Student: The target is a competence protein from Lactobacillus.

Target sequence: MRCLMCDSKFLPEMDFRKIFSLFNDLNQKLCHSCQGKFSYVVGGCSNCQSPRVENGLCRDCRAWQKAEKILLKNTAVCYYNQAFHDLSVAYKRYGDYQMKEVLKYLASPALKNFDADYYIPIPTTQSHIKKRGYDTISEVFDGLVPLSPFLSKVDGQKSQGEKNRQERLQTPQTFYIKTSATIKTGSKILLLDDIYTTGRTLYHARNAIFTAYPNVKIESFTISR

Starting nanobody, numbered sequentially along the chain: QVQLQESGGGLVQAGGSLRLSCAGSGRTSDLVQIAWFRQAPGKEREFVSSIQLFAGNTVYRDSVKGRFTIARDNAANAVYLQMNSLKPEDTAVYYCAAVGPGGRLDYWGQGTQVTVSS

Predicted complex (target, then binder):
């Protein structure tokens, strides 16, 4: 087999139990060297898995608990390191299709542990979709879970009549629920994004959903944090 | 299959040191990361430290940073956890775990008891 990252030939892991499950062995797409370049999340903050934890919650999640009262639980696959940076740049900046497949490969095993009613990808702006011809997050998760693209993001606010234009232009993008969205009361929602840093993007998306559908359970999944 | 075996646990006074070792047997060449976890009585199991086997990068829980050191033994197939300045709150069963090629914690040791007396 050829590694998706380095294009080197390698032999997939084989043992007698995996021989009877040939489809599981055929899914190995990275050689051992490339697989080992990622730093996998194995613990940390009870809410977002940050390694910067002392007593259950990290500093950022304590701040979110004060600000939002209800935490957004995030599950991540790996920590953001140079290997993940290079992967992300190759896909998002240079459009490398094989790097999309590496992102899918990293995400797939962890996503199998979720049983959500809706999998809602974090959208990019309409201007970026027009420029690139596709939504980068939706393309990574397509085929892994059934996507419900119920969120939209627009460039800036339609604000008017004020003196601090620089501050208004620096306001983060606003998410809102598409009119085509139908979400049942009591549903479980998994928000999907590529990178978790402080959680700001995901909390804004969650709050947009809560505004329209207050009786749902929302968690998030990212490939990196 | 991979089997992991912890050793080096025991009873130590506060401020003392212990060195835990995680030895692997079987098909260990496919492992990518080793982690230590601990579980005190009546508490949930918690992450302590991890090491990337290829690149050597380490991660530590904040409460052990500067006191604990995870490293690979140059004798191969072993990872150790050097625990210095031990506190009574470090008392727990310590588990070694390994990340396989799928990025999951597939393999766990049986655990070794660490008891820190005040």
């Amino acid at each position: 087999m050829r590694c998706l990252m380095c294009d080197s030939k390698f032999l997939p892991e084989m043992d007698f139990r995996k021989i009877f499950s040939l489809f599981n062995d055929l899914n190995q797409k990275l050689c051992h060297s490339c697989q080992g370049k990622f730093s996998y999340v194995v613990g940390g903050c009870s809410n977002c898995q940050s390694p910067r934890v002392e007593n259950g919650l990290c500093r950022d999640c304590r701040a979110w608990q004060k600000a939002e009262k209800i935490l957004l639980k995030n599950t991540a696959v790996c920590y953001y390191n140079q290997a993940f940076h290079d992967l992300s740049v190759a896909y998002k900046r240079y459009g490398d299709y094989q790097m999309k497949e590496v992102l899918k490969y990293l995400a797939s095993p962890a996503l199998k542990n979720f049983d959500a009613d809706y999998y809602i990808p974090i959208p990019t702006t309409q201007s970026h979709i027009k420029k690139r011809g596709y939504d980068t997050i939706s393309e990574v998760f397509d085929g892994l879970v059934p996507l419900s693209p119920f969120l939209s993001k627009v460039d800036g606010q339609k604000s008017q009549g004020e003196k601090n234009r620089q501050e208004r232009l620096q306001t983060p993008q606003t998410f809102y629920i598409k009119t085509s969205a139908t979400i049942k009361t009591g549903s479980k929602i998994l928000l999907l994004d590529d990178i978790y840093t402080t959680g700001r993007t995901l909390y804004h998306a969650r709050n947009a959903i809560f505004t329209a559908y207050p009786n749902v359970k929302i968690e998030s999944f990212t490939i990196s944090r | 299959q991979v089997q992991l075996q912890e050793s080096g646990g025991g009873l130590v006074q506060a401020g003392g040191s212990l060195r835990l070792s995680c030895a692997g047997s079987g098909r260990t060449s496919d492992l990518v990361q080793i982690a230590w976890f601990r579980q005190a009585p009546g508490k949930e199991r918690e992450f302590v430290s991890s090491i990337q086997l290829f690149a050597g990068n380490t991660v530590y829980r904040d409460s052990v940073k500067g006191r604990f050191t995870i490293a690979r033994d140059n004798a191969a197939n072993a990872v150790y956890l050097q625990m210095n300045s031990l506190k009574p709150e470090d008392t727990a069963v310590y588990y070694c775990a390994a990340v396989g090629p799928g990025g999951r914690l597939d393999y766990w040791g049986q655990g070794t008891q660490v008891t820190v007396s005040s």

Tutor: Every structure and outcome here is predicted, and none comes from a binding measurement.

Student: Does V99A improve binding to the target?

Tutor: No, it is predicted to make binding worse. The binder's V99, in CDR3, rests against target Y40, and with alanine there the nanobody has no reliable placement. Losing two methyl groups probably removes useful nonpolar contact. The starting design remains the current lead.

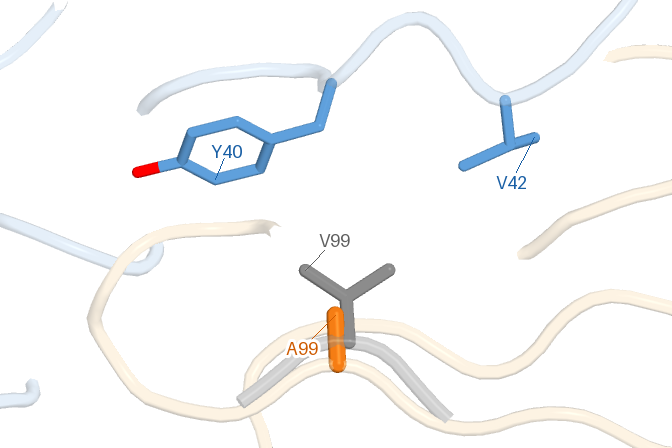
V99A is laid onto the earlier pose near target Y40 and V42, with the old side chain gray, the new one orange and target residues blue. These views use one predicted model apiece and draw its polar contacts as dashes; the description keeps to bonds found in a majority of the models.

Student: Does V32A+F54Y improve complementarity at the interface?

Tutor: No, predicted binding worsens. V32 in CDR1 lies against target Q35, G36 and Y40, while F54 in CDR2 covers target G36. The variant's position is too uncertain to read new contacts. Alanine may leave a gap, or tyrosine's hydroxyl may fit poorly, but this trial cannot separate the two.

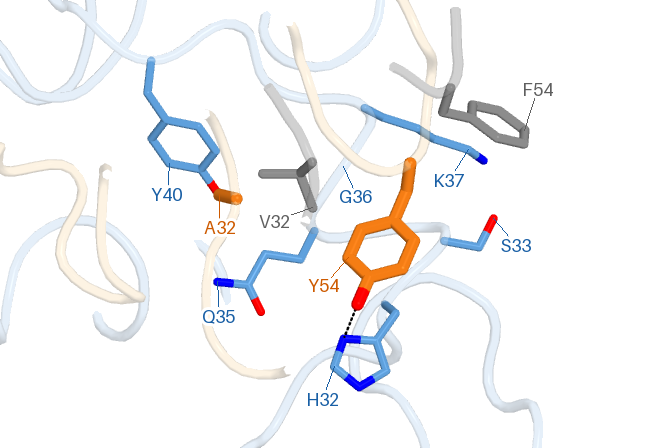
V32A+F54Y is shown with target H32, S33, Q35, G36, K37 and Y40.

Student: Is the nanobody a worse binder after Q52M+L105S than the current lead is?

Tutor: Yes, it is expected to bind worse. Q52 in CDR2 hydrogen-bonds to the backbone of target G36, K37 and F38, and L105 in CDR3 touches target V42. No dependable complex emerges after the replacements. Methionine lacks glutamine's amide and serine lacks leucine's nonpolar bulk, so either could be responsible.

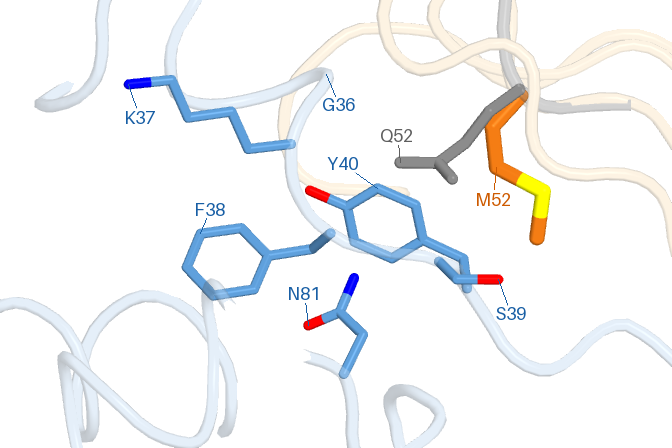
Q52M is laid onto the earlier pose beside target G36, K37, F38, S39, Y40 and N81.

Student: Does S29T improve binding?

Tutor: No, it's roughly neutral in the predictions. S29 in CDR1 hydrogen-bonds through its backbone to target H32. Threonine only grazes that histidine, and the binder's L31 loses its own backbone bond to it. Those bonds may therefore contribute little. The current lead stays.

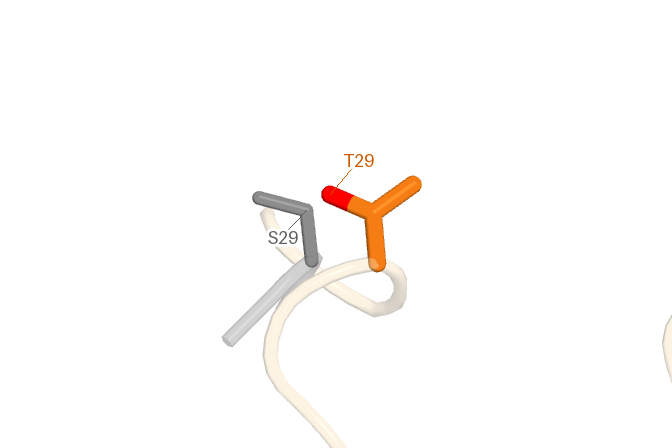
S29T is shown with no target residue close enough to be drawn.

Student: Does L31I+Q33V give a better fit to the target?

Tutor: No, computed binding worsens. Both positions are in CDR1, where L31 makes its backbone bond to target H32, and Q33 both lies against target Y40 and hydrogen-bonds to its backbone. The variant cannot be placed with confidence. Valine's side chain cannot form that hydrogen bond, a plausible cause, although the pair leaves the blame unsettled.

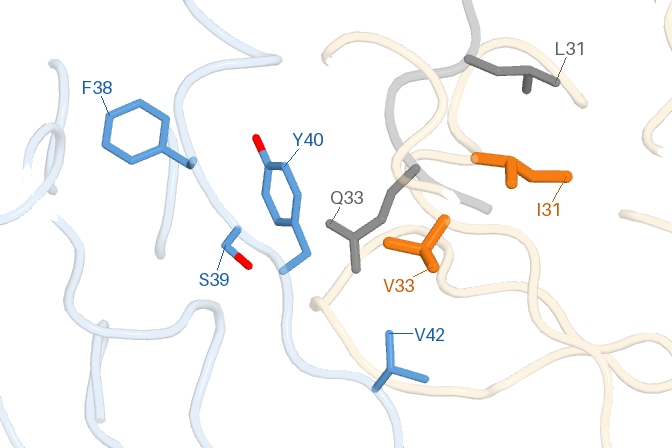
L31I+Q33V is shown with target F38, S39, Y40 and V42.

Student: Does N57E leave the nanobody binding worse than the current lead?

Tutor: No, it is predicted to bind far better. N57 in CDR2 has no consistent target contact, whereas glutamate touches target N81 and hydrogen-bonds to it. The longer side chain apparently reaches a partner that asparagine misses. Elsewhere, the binder's Q52 gains packing against target G36 and K37, and framework D62 gains a backbone-to-backbone bond with target P51. This becomes the current lead.

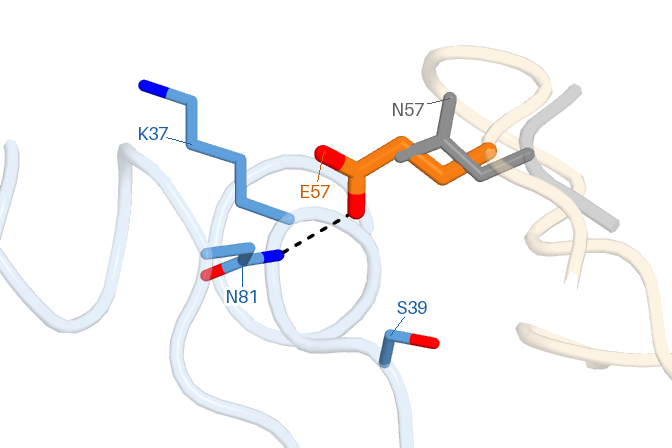
N57E is shown with target K37, S39 and N81.

Student: With E57 in place, does S29T improve binding?

Tutor: No, it's again roughly neutral in the model. This time threonine keeps the backbone bond to target H32. The outcome is similar with or without that bond, and the extra methyl group brings no evident benefit. S29 stays.

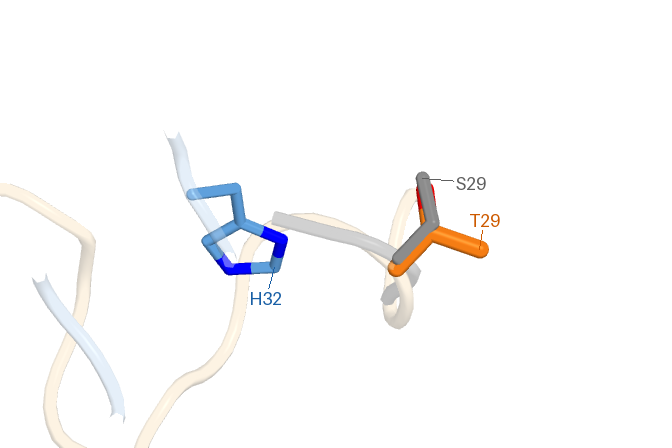
S29T is shown beside target H32.

Student: Does L31I alone improve complementarity?

Tutor: Yes, predicted binding improves. Isoleucine keeps leucine's backbone bond to target H32, so its own contact doesn't explain the gain. Elsewhere, the binder's E57 adds a hydrogen bond to target S39, V99 shifts from target Y40 to V42, and P101 trades a backbone bond to target Q35 for packing against it. Branching nearer the backbone may subtly reseat the loops.

L31I joins the current lead, which also makes Q33V the likelier culprit in the earlier pair.

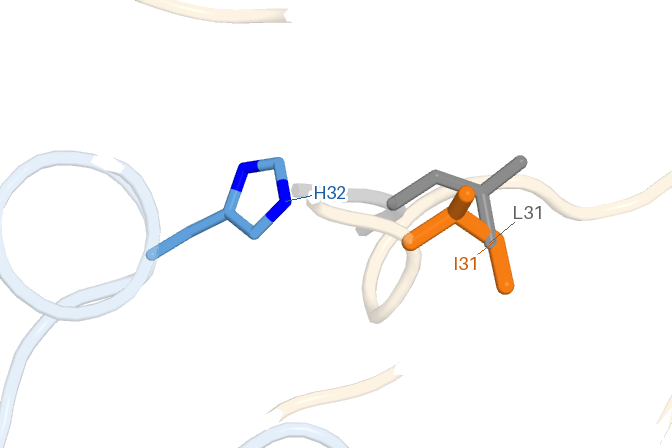
L31I is shown beside target H32.

Student: Is binding worse after D30T+A55L than in the current lead?

Tutor: No, it is computed to be better. D30 in CDR1 only brushes target E13 and H32, while threonine settles against E13. In CDR2, A55 has no lasting contact and leucine just reaches target K37. Removing a negative charge near E13 plausibly relieves repulsion, but neither replacement is tested alone. Both are carried forward.

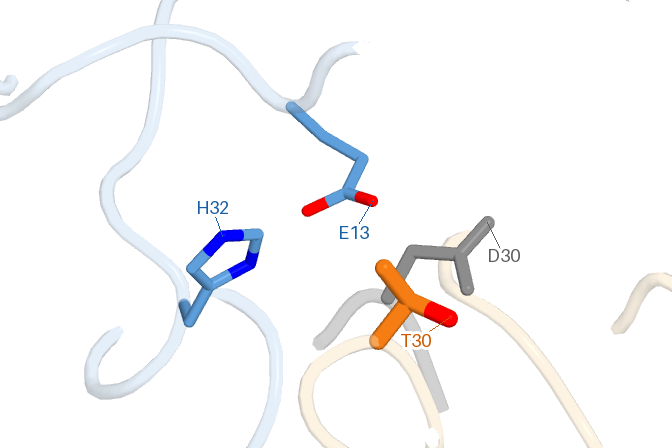
D30T is shown with target E13 and H32.

Student: Does Q33L improve binding to the target?

Tutor: No, it makes predicted binding far worse. The binder's Q33 lies against target S39 and Y40 and hydrogen-bonds to the Y40 backbone. With leucine, no trustworthy binding arrangement appears. Leucine offers similar bulk without a polar group, suggesting that filling this space is not enough and the amide matters.

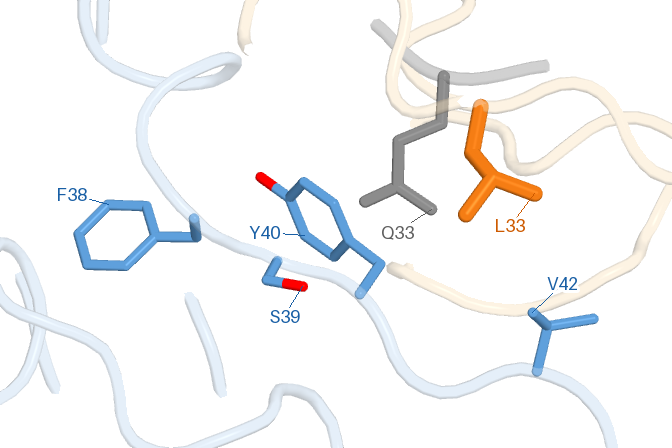
Q33L is shown with target F38, S39, Y40 and V42.

Student: Does G102L+Y107N make the interface more complementary?

Tutor: No, modelled binding is essentially unchanged. In CDR3, G102 only skims target Y40. Leucine makes a backbone bond to target Q35 and nestles against the target's Q35, Y105, L106 and P109. Binder position 107 has no steady contact before or after, and D62 loses its packing against target V53.

The added contacts bring no net gain, perhaps because losing glycine's flexibility or the tyrosine has a cost. Neither replacement is kept.

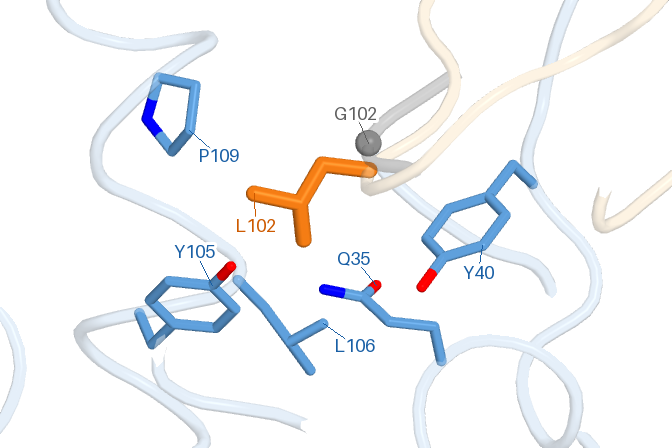
G102L is shown with target Q35, Y40, Y105, L106 and P109.

Student: Is the nanobody a worse binder after Q33R+Y107F?

Tutor: Yes, it is predicted to bind far worse. It adopts a different pose, in which R33 forms a salt bridge with target E68 and touches N207, replacing glutamine's contacts with target S39 and Y40. Binder position 107 still has no steady partner. Arginine may be too long for the original site, although Y107F cannot be excluded as a contributor. A new salt bridge need not mean a better interface, and the current lead stands.

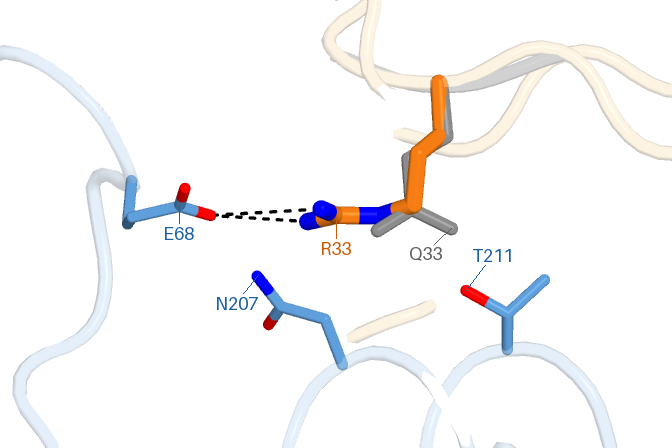
Q33R is shown with target E68, N207 and T211, with the old binder laid onto the new pose.

Student: Does E57V improve binding?

Tutor: No, expected binding becomes far worse. The binder's E57 hydrogen-bonds to target S39 and N81, and the valine variant has no convincing placement. Valine is short and nonpolar, while the original asparagine is polar but also shorter than glutamate. Together they suggest that this position needs both reach and hydrogen-bond acceptors.

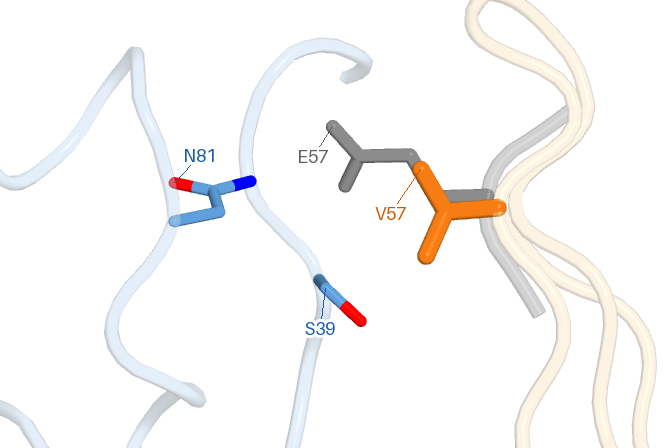
E57V is shown with target S39 and N81.

Student: Does V32L+G102S improve the fit at the interface?

Tutor: No, predicted binding stays about the same. The binder's V32 contacts target G36 and Y40, while leucine contacts H32, Q35 and Y40. At binder position 102, a glancing contact with target Y40 gives way to equally faint ones with Q35 and P109.

Nearby, V99 returns from target V42 to Y40, P101 swaps packing for a backbone bond to target Q35, and Q33 loses its packing against target S39. This looks like an even exchange, and the pair is not kept.

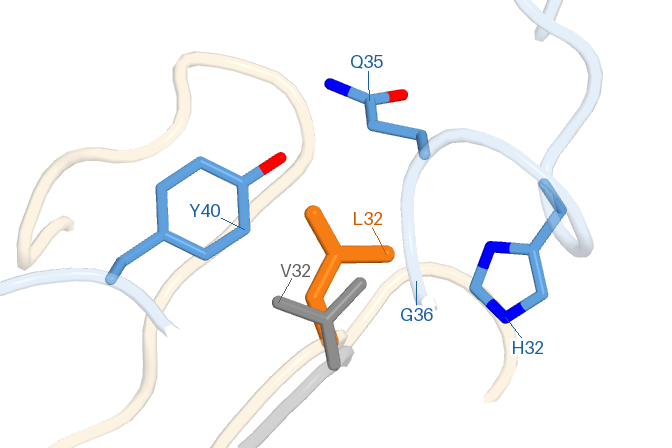
V32L is shown with target H32, Q35, G36 and Y40.

Student: Does L105F leave a worse binder than the current lead?

Tutor: Yes, far worse according to the predictions. Both side chains at this CDR3 position touch target V42, but with phenylalanine the binder's framework F37 loses its contact with that valine. Q33 also loses packing against target S39. Q52 gives up packing against target G36 while gaining contact with S39 and a bond to the F38 backbone, and D62 gains contact with target E54.

The larger ring may crowd the group around V42, though these shifts don't fully explain so large a loss. L105 stays.

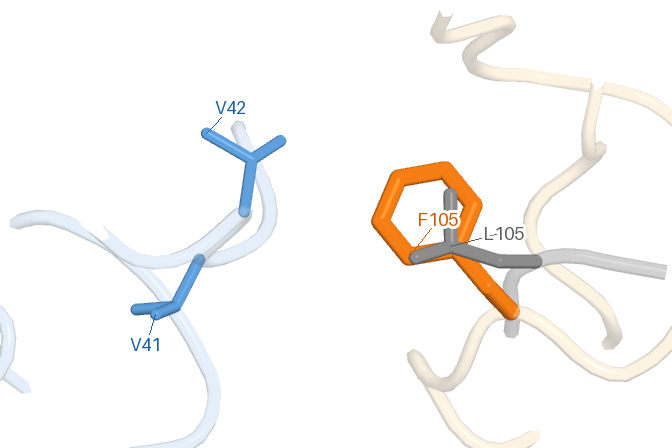
L105F is shown with target V41 and V42.

Student: Which design is best overall?

Tutor: The one carrying D30T+L31I+A55L+N57E. It is predicted to bind far better than the starting nanobody, and its interface is modelled with confidence.

Final sequence: QVQLQESGGGLVQAGGSLRLSCAGSGRTSTIVQIAWFRQAPGKEREFVSSIQLFLGETVYRDSVKGRFTIARDNAANAVYLQMNSLKPEDTAVYYCAAVGPGGRLDYWGQGTQVTVSS

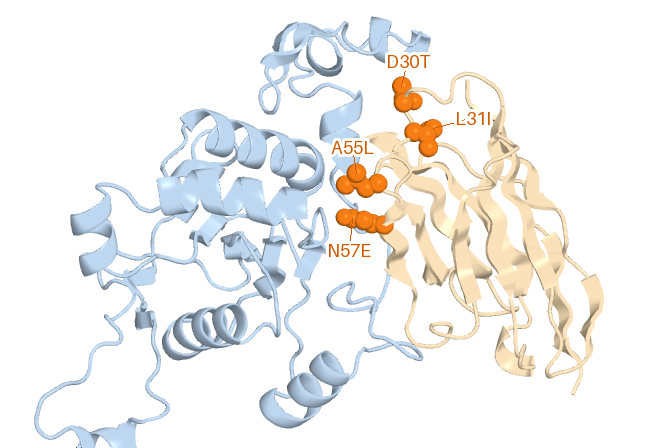
The final complex is shown with the target pale blue, the binder pale orange and the side chains that differ from the start as orange spheres.

Student: What does this target want from a binder?

Tutor: The predictions favor polar side chains long enough to reach their partners. The clearest are glutamate at binder position 57, bonding to target S39 and N81, and glutamine at 33, bonding to the backbone of target Y40. Q52 appears to play a similar role at target G36 and K37, though it is only changed in a pair.

They also favor closely fitted nonpolar contacts. The binder's F37, F47, V99 and L105 surround target V42, while V32 and F54 cover the area around target G36. Isoleucine is preferred at binder position 31, and T30 with L55 helps as a pair, possibly by removing an acid near target E13.

The predictions argue against nonpolar residues or arginine at 33, valine at 57, alanine at 99 and phenylalanine at 105. The replacements tried at 29 and 102 are tolerated without evident gain, so extra contacts appear less valuable than preserving the central hydrogen bonds and the fit around target V42.